Shaping a minibinder for a DUF7770 protein

An aspartate lies on a strand beside a cysteine and a leucine, an acidic group in oily company. It marks one part of the binding site on our target, a DUF7770 domain-containing protein from Aspergillaceae. The site also takes in two arginines and a long loop bearing a tyrosine. Nothing here is measured in a lab: structures and outcomes alike are computed predictions.

Target: MNFQPPTFQAVRFIRSTEKETILNSNVLLLYAVGGETLSEGGNHWCLYLDIGLGQSVCIDITPSYNVPGVKIPGGSKAFMLISILPSLSFVSAKKSVGMQVRAGAKVKDFVDLLIQKNRHRYKFNAQGQGCRYWTDDQITLFQKSGLIVNSSQILEAREAILTKYPSLVRYPLVIGNYY

Starting 75-residue minibinder: MEFTKEEVKELAEKLRPIIFIPPYLNDVESLAEYLAIILALPEEYKEAILEKVSSEKLKKLIRQLREEYEKKRKQ

Predicted starting complex, target first:
């Protein structure tokens, strides 16, 4: 075999030079965060790990191609972006829900689990939708694995993901696909 | 290749109506790395982006970021 085209690399650390620092960080709390209101009234959801000292690690499932009003036949593969941030301020967030984590949890415990379960191999639909389904699905995975432990907080987060902010209109999850 | 803080921010503002840029990425180095990742995507994505960018300076910046990412990815 003389040549193979480069494979799509879904997992991205930002910045890549900080990967080891990110993975070795202790986790104090998990947040599900709904960002700025989109044109259709919903929100982009992602996960923040509070790592102390005012810092956080954001795990963000985002389409590799997202042009407003343009449909991508067959959908687009996601990046699972993992970013260390100097704040826990949730820029432009409209909703956040905190969830108690298992004592001693590290960022790598969350990231390794996601990769082991192929949760990084995700595809949005042709309209670029699917982040809420993904986020909800990983909250379920984290609960089943024992990484998050408080059932009432988990329920609150999952209910928030079903809701548009700030309108408070409920809407069903639009399913993407693992590949 | 050398990008000023202003050049990276200008590119981000021009691309915001075209692609999703995470609002939490607000330092120049993180933003530049994210943009390089996006601009390394398949050629049809790059052409759609380049059609929306009118400035030749910004087109050169986009090409430079793509080239830097490709070099970094191979190492």

At the start, binder Y24 reaches from a loop to that aspartate, target D60. The binder's second helix lies across target R12, I14, R15 and F79, and its third meets target Y65. Below, target residues are always labelled as such, and all others belong to the binder. Each variant is built on the running best, initially the starting design.

Do E33K and R73Q give this binder better affinity than the running best has?

Result: No, predicted affinity is far poorer, and neither is kept. In the second helix, E33 rests against target R15 and hydrogen bonds to target S16, while R73, in the fourth, lies against target P6. The variant cannot be placed reliably, so its contacts are unknown. Repulsion between the new lysine and target R15 is a plausible cause, though the mutations are not separated.

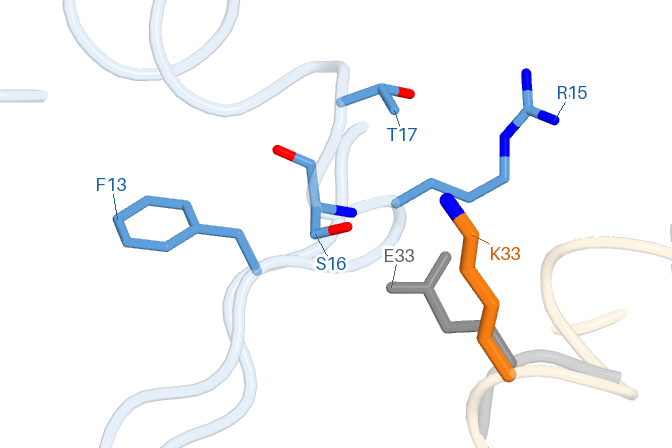
E33K laid onto the earlier pose, with the old side chain gray, the new one orange and target F13, R15, S16 and T17 blue. The close-ups each come from a single predicted structure, whose polar contacts are dashed; the discussion ignores those that don't recur across predictions.

Imagine a binder that differs from the running best only by P17L and E33D. How would its affinity compare?

Result: Predicted affinity is comparable, and the starting design stays. The shorter D33 forms a salt bridge with target R15, touches target I14 and keeps only the backbone hydrogen bond to target S16. In the first helix, P17L gives up a faint contact with target P68. Either acid seems to suit position 33.

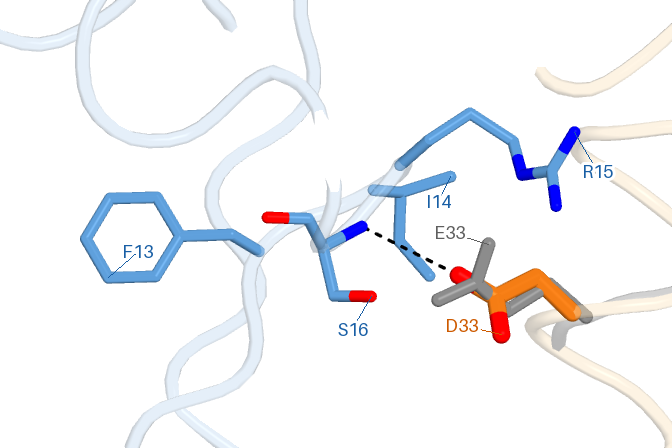
E33D beside target I14, R15 and S16.

Is the variant with E33K and Y45W worse at binding than the running best?

Result: Yes, it is predicted to be far worse and is dropped. Y45, in the third helix, originally lies against target Y65, but no dependable pose shows where tryptophan would go. Two large losses now share E33K, which suggests that positive charge beside target R15 is unwelcome, without clearing the bulkier ring.

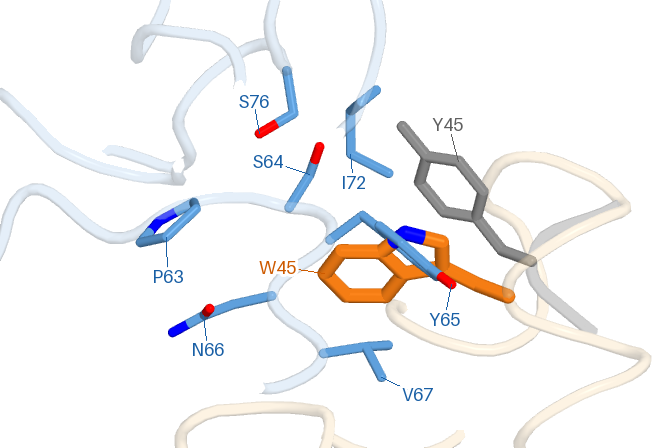
Y45W laid onto the earlier pose, near target Y65, N66, V67 and I72.

Do I18F and Y24K leave affinity intact?

Result: No, predicted affinity drops sharply, and both are discarded. I18, in the first helix, only grazes the target loop around V67. Y24 has more to lose, fitting against target C58, D60 and L85 and hydrogen bonding to the aspartate. The variant's placement is uncertain. Lysine could in principle pair with that acid, but probably cannot replace the ring's broad surface; I18F may also contribute.

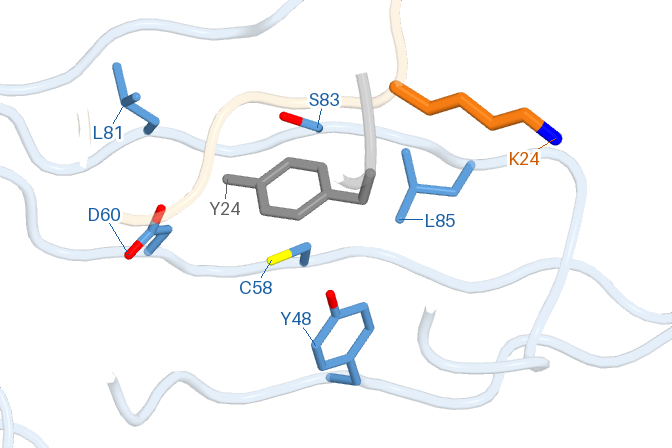
Y24K among target Y48, C58, D60 and L85.

What is the verdict on I19T and S30D?

Result: Neutral in the prediction, so neither is kept. Loop position 19 brushes target N66 with either side chain. In the second helix, D30 turns light contact with target I14 and R15 into firmer packing and a salt bridge to the arginine. However, it also sits near the acidic target E18, and L25 loses touch with target I14, which may cancel the gain.

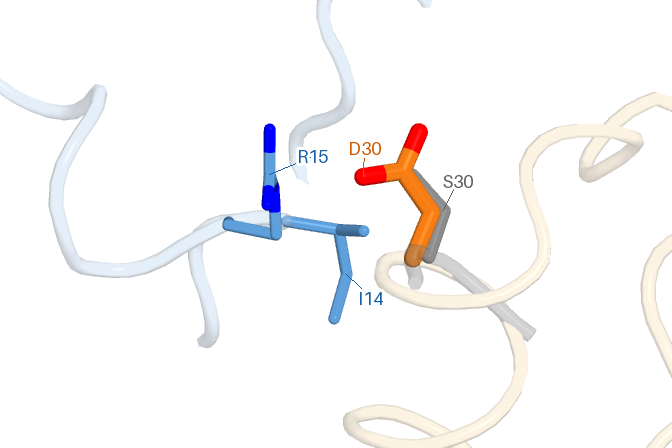
S30D beside target I14 and R15.

Can L41F and R73Y be regarded as beneficial for engaging the target?

Result: No, they are predicted to be inconsequential and are left behind. L41, in a loop, touches target S64 and F79. Phenylalanine keeps the latter and reaches target P6, T7 and F8, while R73Y trades target P6 for a glancing contact with target S16. Touching more of the target need not improve a design.

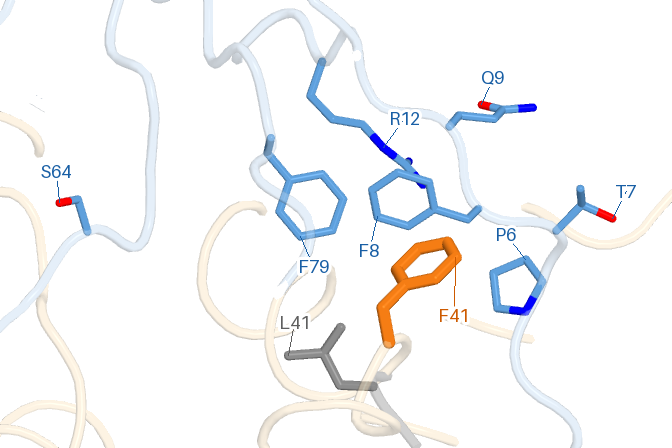
L41F with target P6, T7, F8, S64 and F79.

Do L41G and Y45F give better affinity than the running best has?

Result: Yes, predicted affinity is better, and this variant becomes the running best. Glycine gives up the leucine's contacts with target S64 and F79, while F45 stays against target Y65 without its hydroxyl. The binder shifts: F20 gains contact with target P63 and a hydrogen bond from its backbone to target Y65, and E33 meets target I14 as L25 leaves it. A smaller, more flexible residue at 41 may allow this reseating, but neither mutation can be credited alone.

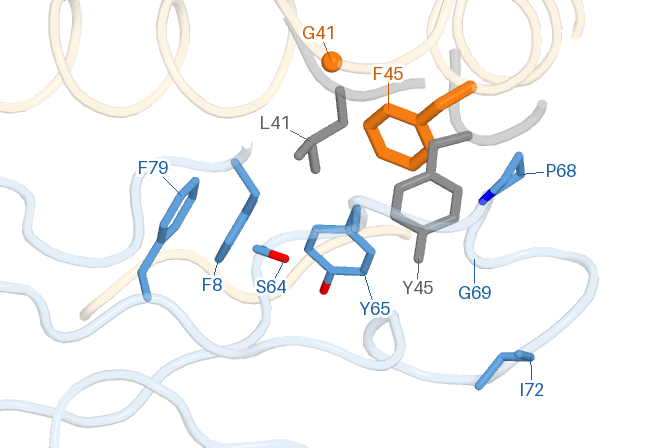
Y45F and L41G with target S64, Y65, I72 and F79.

Suppose only E33I and E44K are added to the running best. How would affinity compare?

Result: Computed affinity is roughly unchanged, and neither is adopted. Isoleucine still covers target I14 and R15 but loses the hydrogen bonds to target S16. Meanwhile, D27 and S30 pick up polar contacts with target R15, perhaps compensating. In the third helix, E44K swaps a slight touch on target P68 for a hydrogen bond to the backbone of target K71. An acid at 33 appears dispensable here.

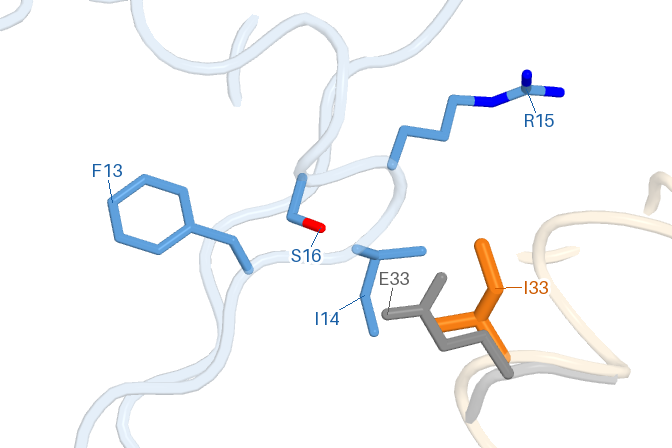
E33I beside target I14, R15 and S16.

Is the variant with K46L and Y69E worse at binding than the running best?

Result: No, it is predicted to be better, and both mutations are carried forward. Position 46, in the third helix, makes no lasting target contact before or after. In the fourth, Y69 hydrogen bonds to target R12, whereas E69 hardly reaches it. Elsewhere, I18, L25 and P42 gain contacts, while I19, I38 and the F20 backbone lose some. An acid near arginine could be favorable, but the contacts do not clearly explain the gain.

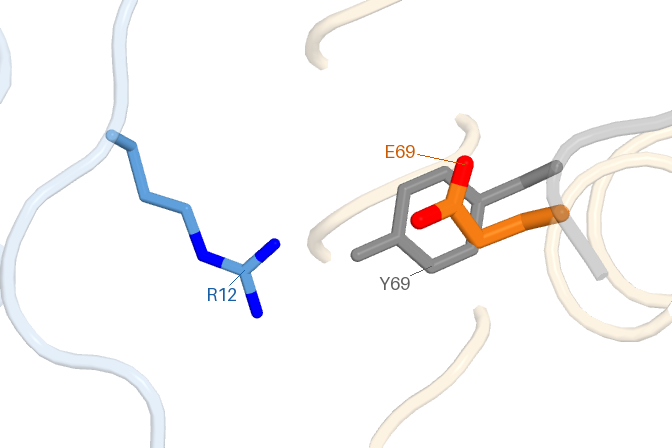
Y69E near target R12.

Do I37N and E44Y leave affinity intact?

Result: Yes, modelled affinity is intact, and the running best stands. In the second helix, N37 fits against target R12 and F79 as isoleucine does, and its amide adds a hydrogen bond to the arginine. E44Y exchanges contact with target I72 and P73 for a hydrogen bond to the backbone of target V67. Packing lost by I18, F45 and A48 along that loop may offset the new bonds.

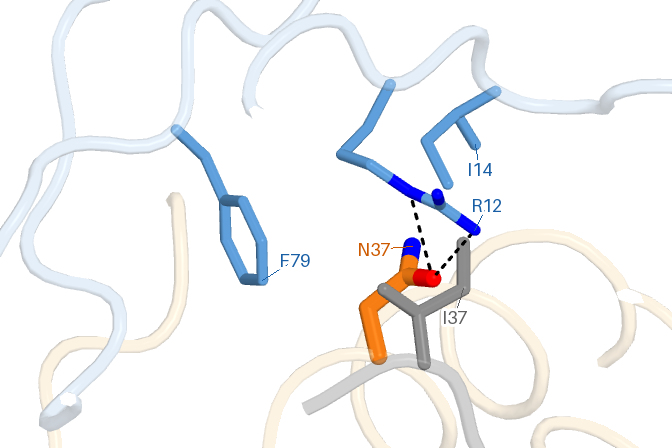
I37N with target R12, I14 and F79.

What is the verdict on E43R and R73F?

Result: Neutral for predicted binding, so both are set aside. Position 43, in the third helix, has no steady partner on the target with either charge. R73F removes a positive charge that now sits near target R12 and lays a ring against target Q9. Relieving that apparent repulsion brings no net gain in this pairing.

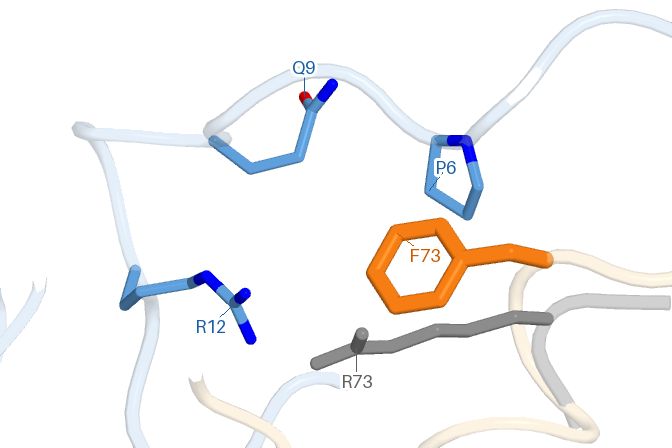
R73F near target P6, Q9 and R12.

Can I19R and K52L be regarded as beneficial for engaging the target?

Result: No, they are predicted to be detrimental and are rejected. Where I19 skims target N66 and V67, arginine hydrogen bonds to the backbone of target P63 and S64. In the third helix, K52L loses contact with target V67. So does I18, while F20 leaves target P63 and I38 leaves target Y65. The lost packing seems to outweigh both the hydrogen bonds and a new salt bridge between E69 and target R12.

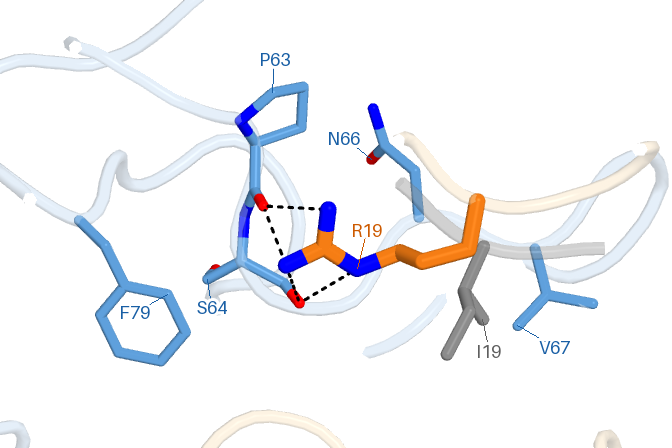
I19R with target P63, S64, N66 and V67.

Imagine changing the running best only by A48V and E70Y. How would affinity compare?

Result: Expected affinity is about the same, and neither is retained. A48, in the third helix, nestles against target V67 and V70; the larger valine loses both as the binder shifts. In the fourth helix, E70Y replaces a faint contact with target F3 by packing against target P6. Gains and losses appear to balance.

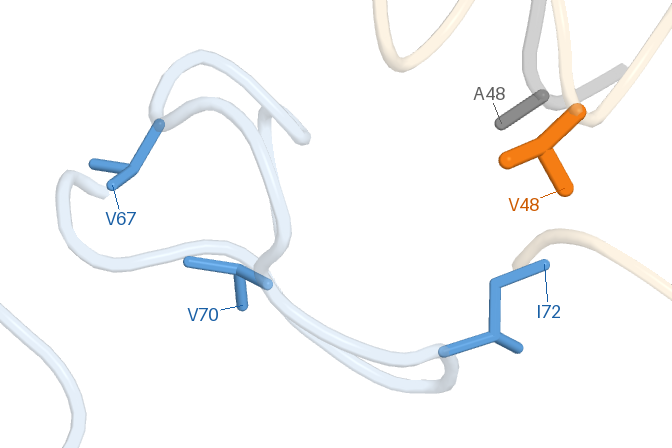
A48V near target V67, V70 and I72.

Do E44V and R73Q leave affinity intact?

Result: Yes, predicted affinity holds, and the running best is unchanged. Valine loses the glutamate's contacts with target I72 and P73, suggesting that these matter little. Q73 removes the like charge near target R12 and only brushes target P6 and R12. Its tolerance here points further toward E33K as the cause of the first variant's loss.

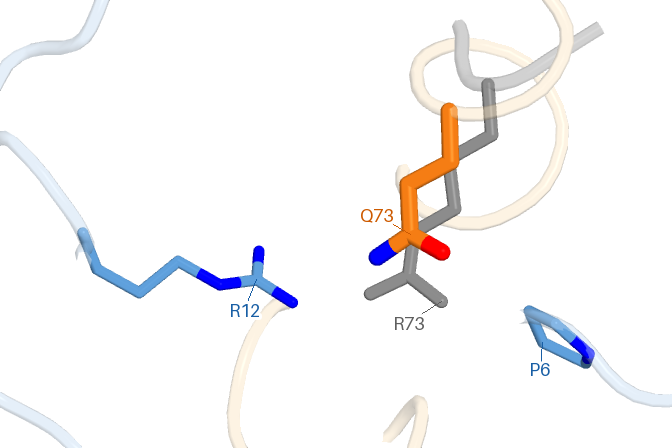
R73Q near target P6 and R12.

Is the variant with Y24A and A48K worse at binding than the running best?

Result: Yes, it is predicted to be worse and is not kept. A24 still touches target L85 but loses target C58 and D60, hydrogen bond included. K48 only skims target V70 and I72, and the binder shifts. Either mutation could contribute, but both variants lacking Y24 fare poorly, while A48's contacts were lost earlier without net cost, so the missing tyrosine is the likelier cause.

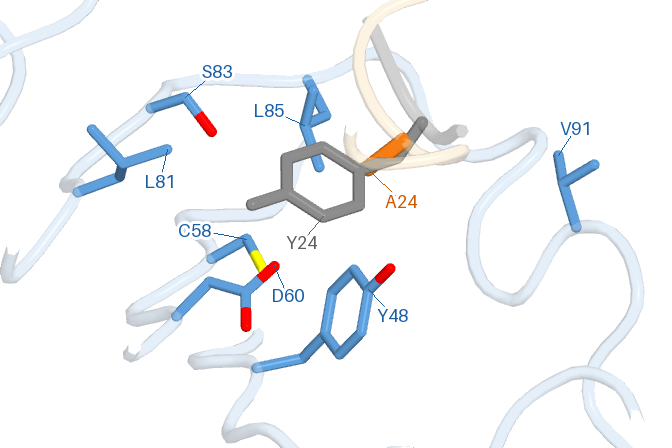
Y24A among target Y48, C58, D60 and L85.

The best design overall carries L41G, Y45F, K46L and Y69E. It is predicted to bind far better than the start, with a confidently modelled interface.

Final sequence: MEFTKEEVKELAEKLRPIIFIPPYLNDVESLAEYLAIILAGPEEFLEAILEKVSSEKLKKLIRQLREEEEKKRKQ

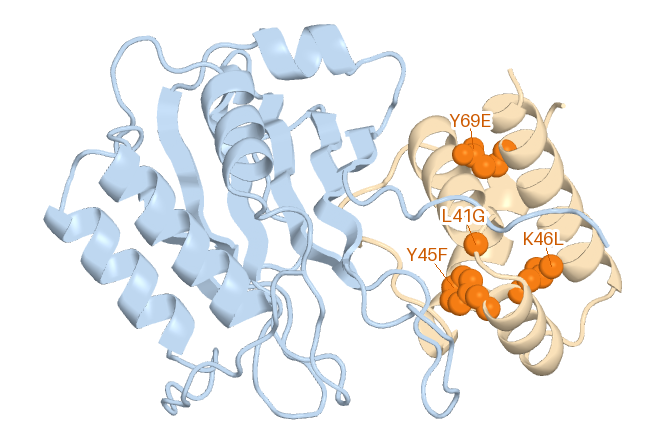
The final complex, with the target pale blue, the binder pale orange and side chains that differ from the start as orange spheres.

The predictions favor a binder that covers both the target's strands and its long loop. On the strands, they favor tyrosine at 24, offering a ring to target C58 and L85 and a hydrogen bond to target D60, supported by F20 on target T62 and Y34 on target L81. Position 33, beside target R15, accepts glutamate, aspartate or isoleucine, and position 37 accepts isoleucine or asparagine. Around target Y65 and V67, the favored design packs nonpolar surface from I18, I38, P42, F45, A48 and the long side chain of K52.

Glycine at 41 with phenylalanine at 45, and leucine at 46 with glutamate at 69, are favored as pairs, while positions 44 and 73 tolerate varied side chains. The predictions argue against lysine at 33, against removing the tyrosine at 24, and against combining I19R with K52L. On this target, an extra hydrogen bond or salt bridge seems to buy little when packing is lost in exchange.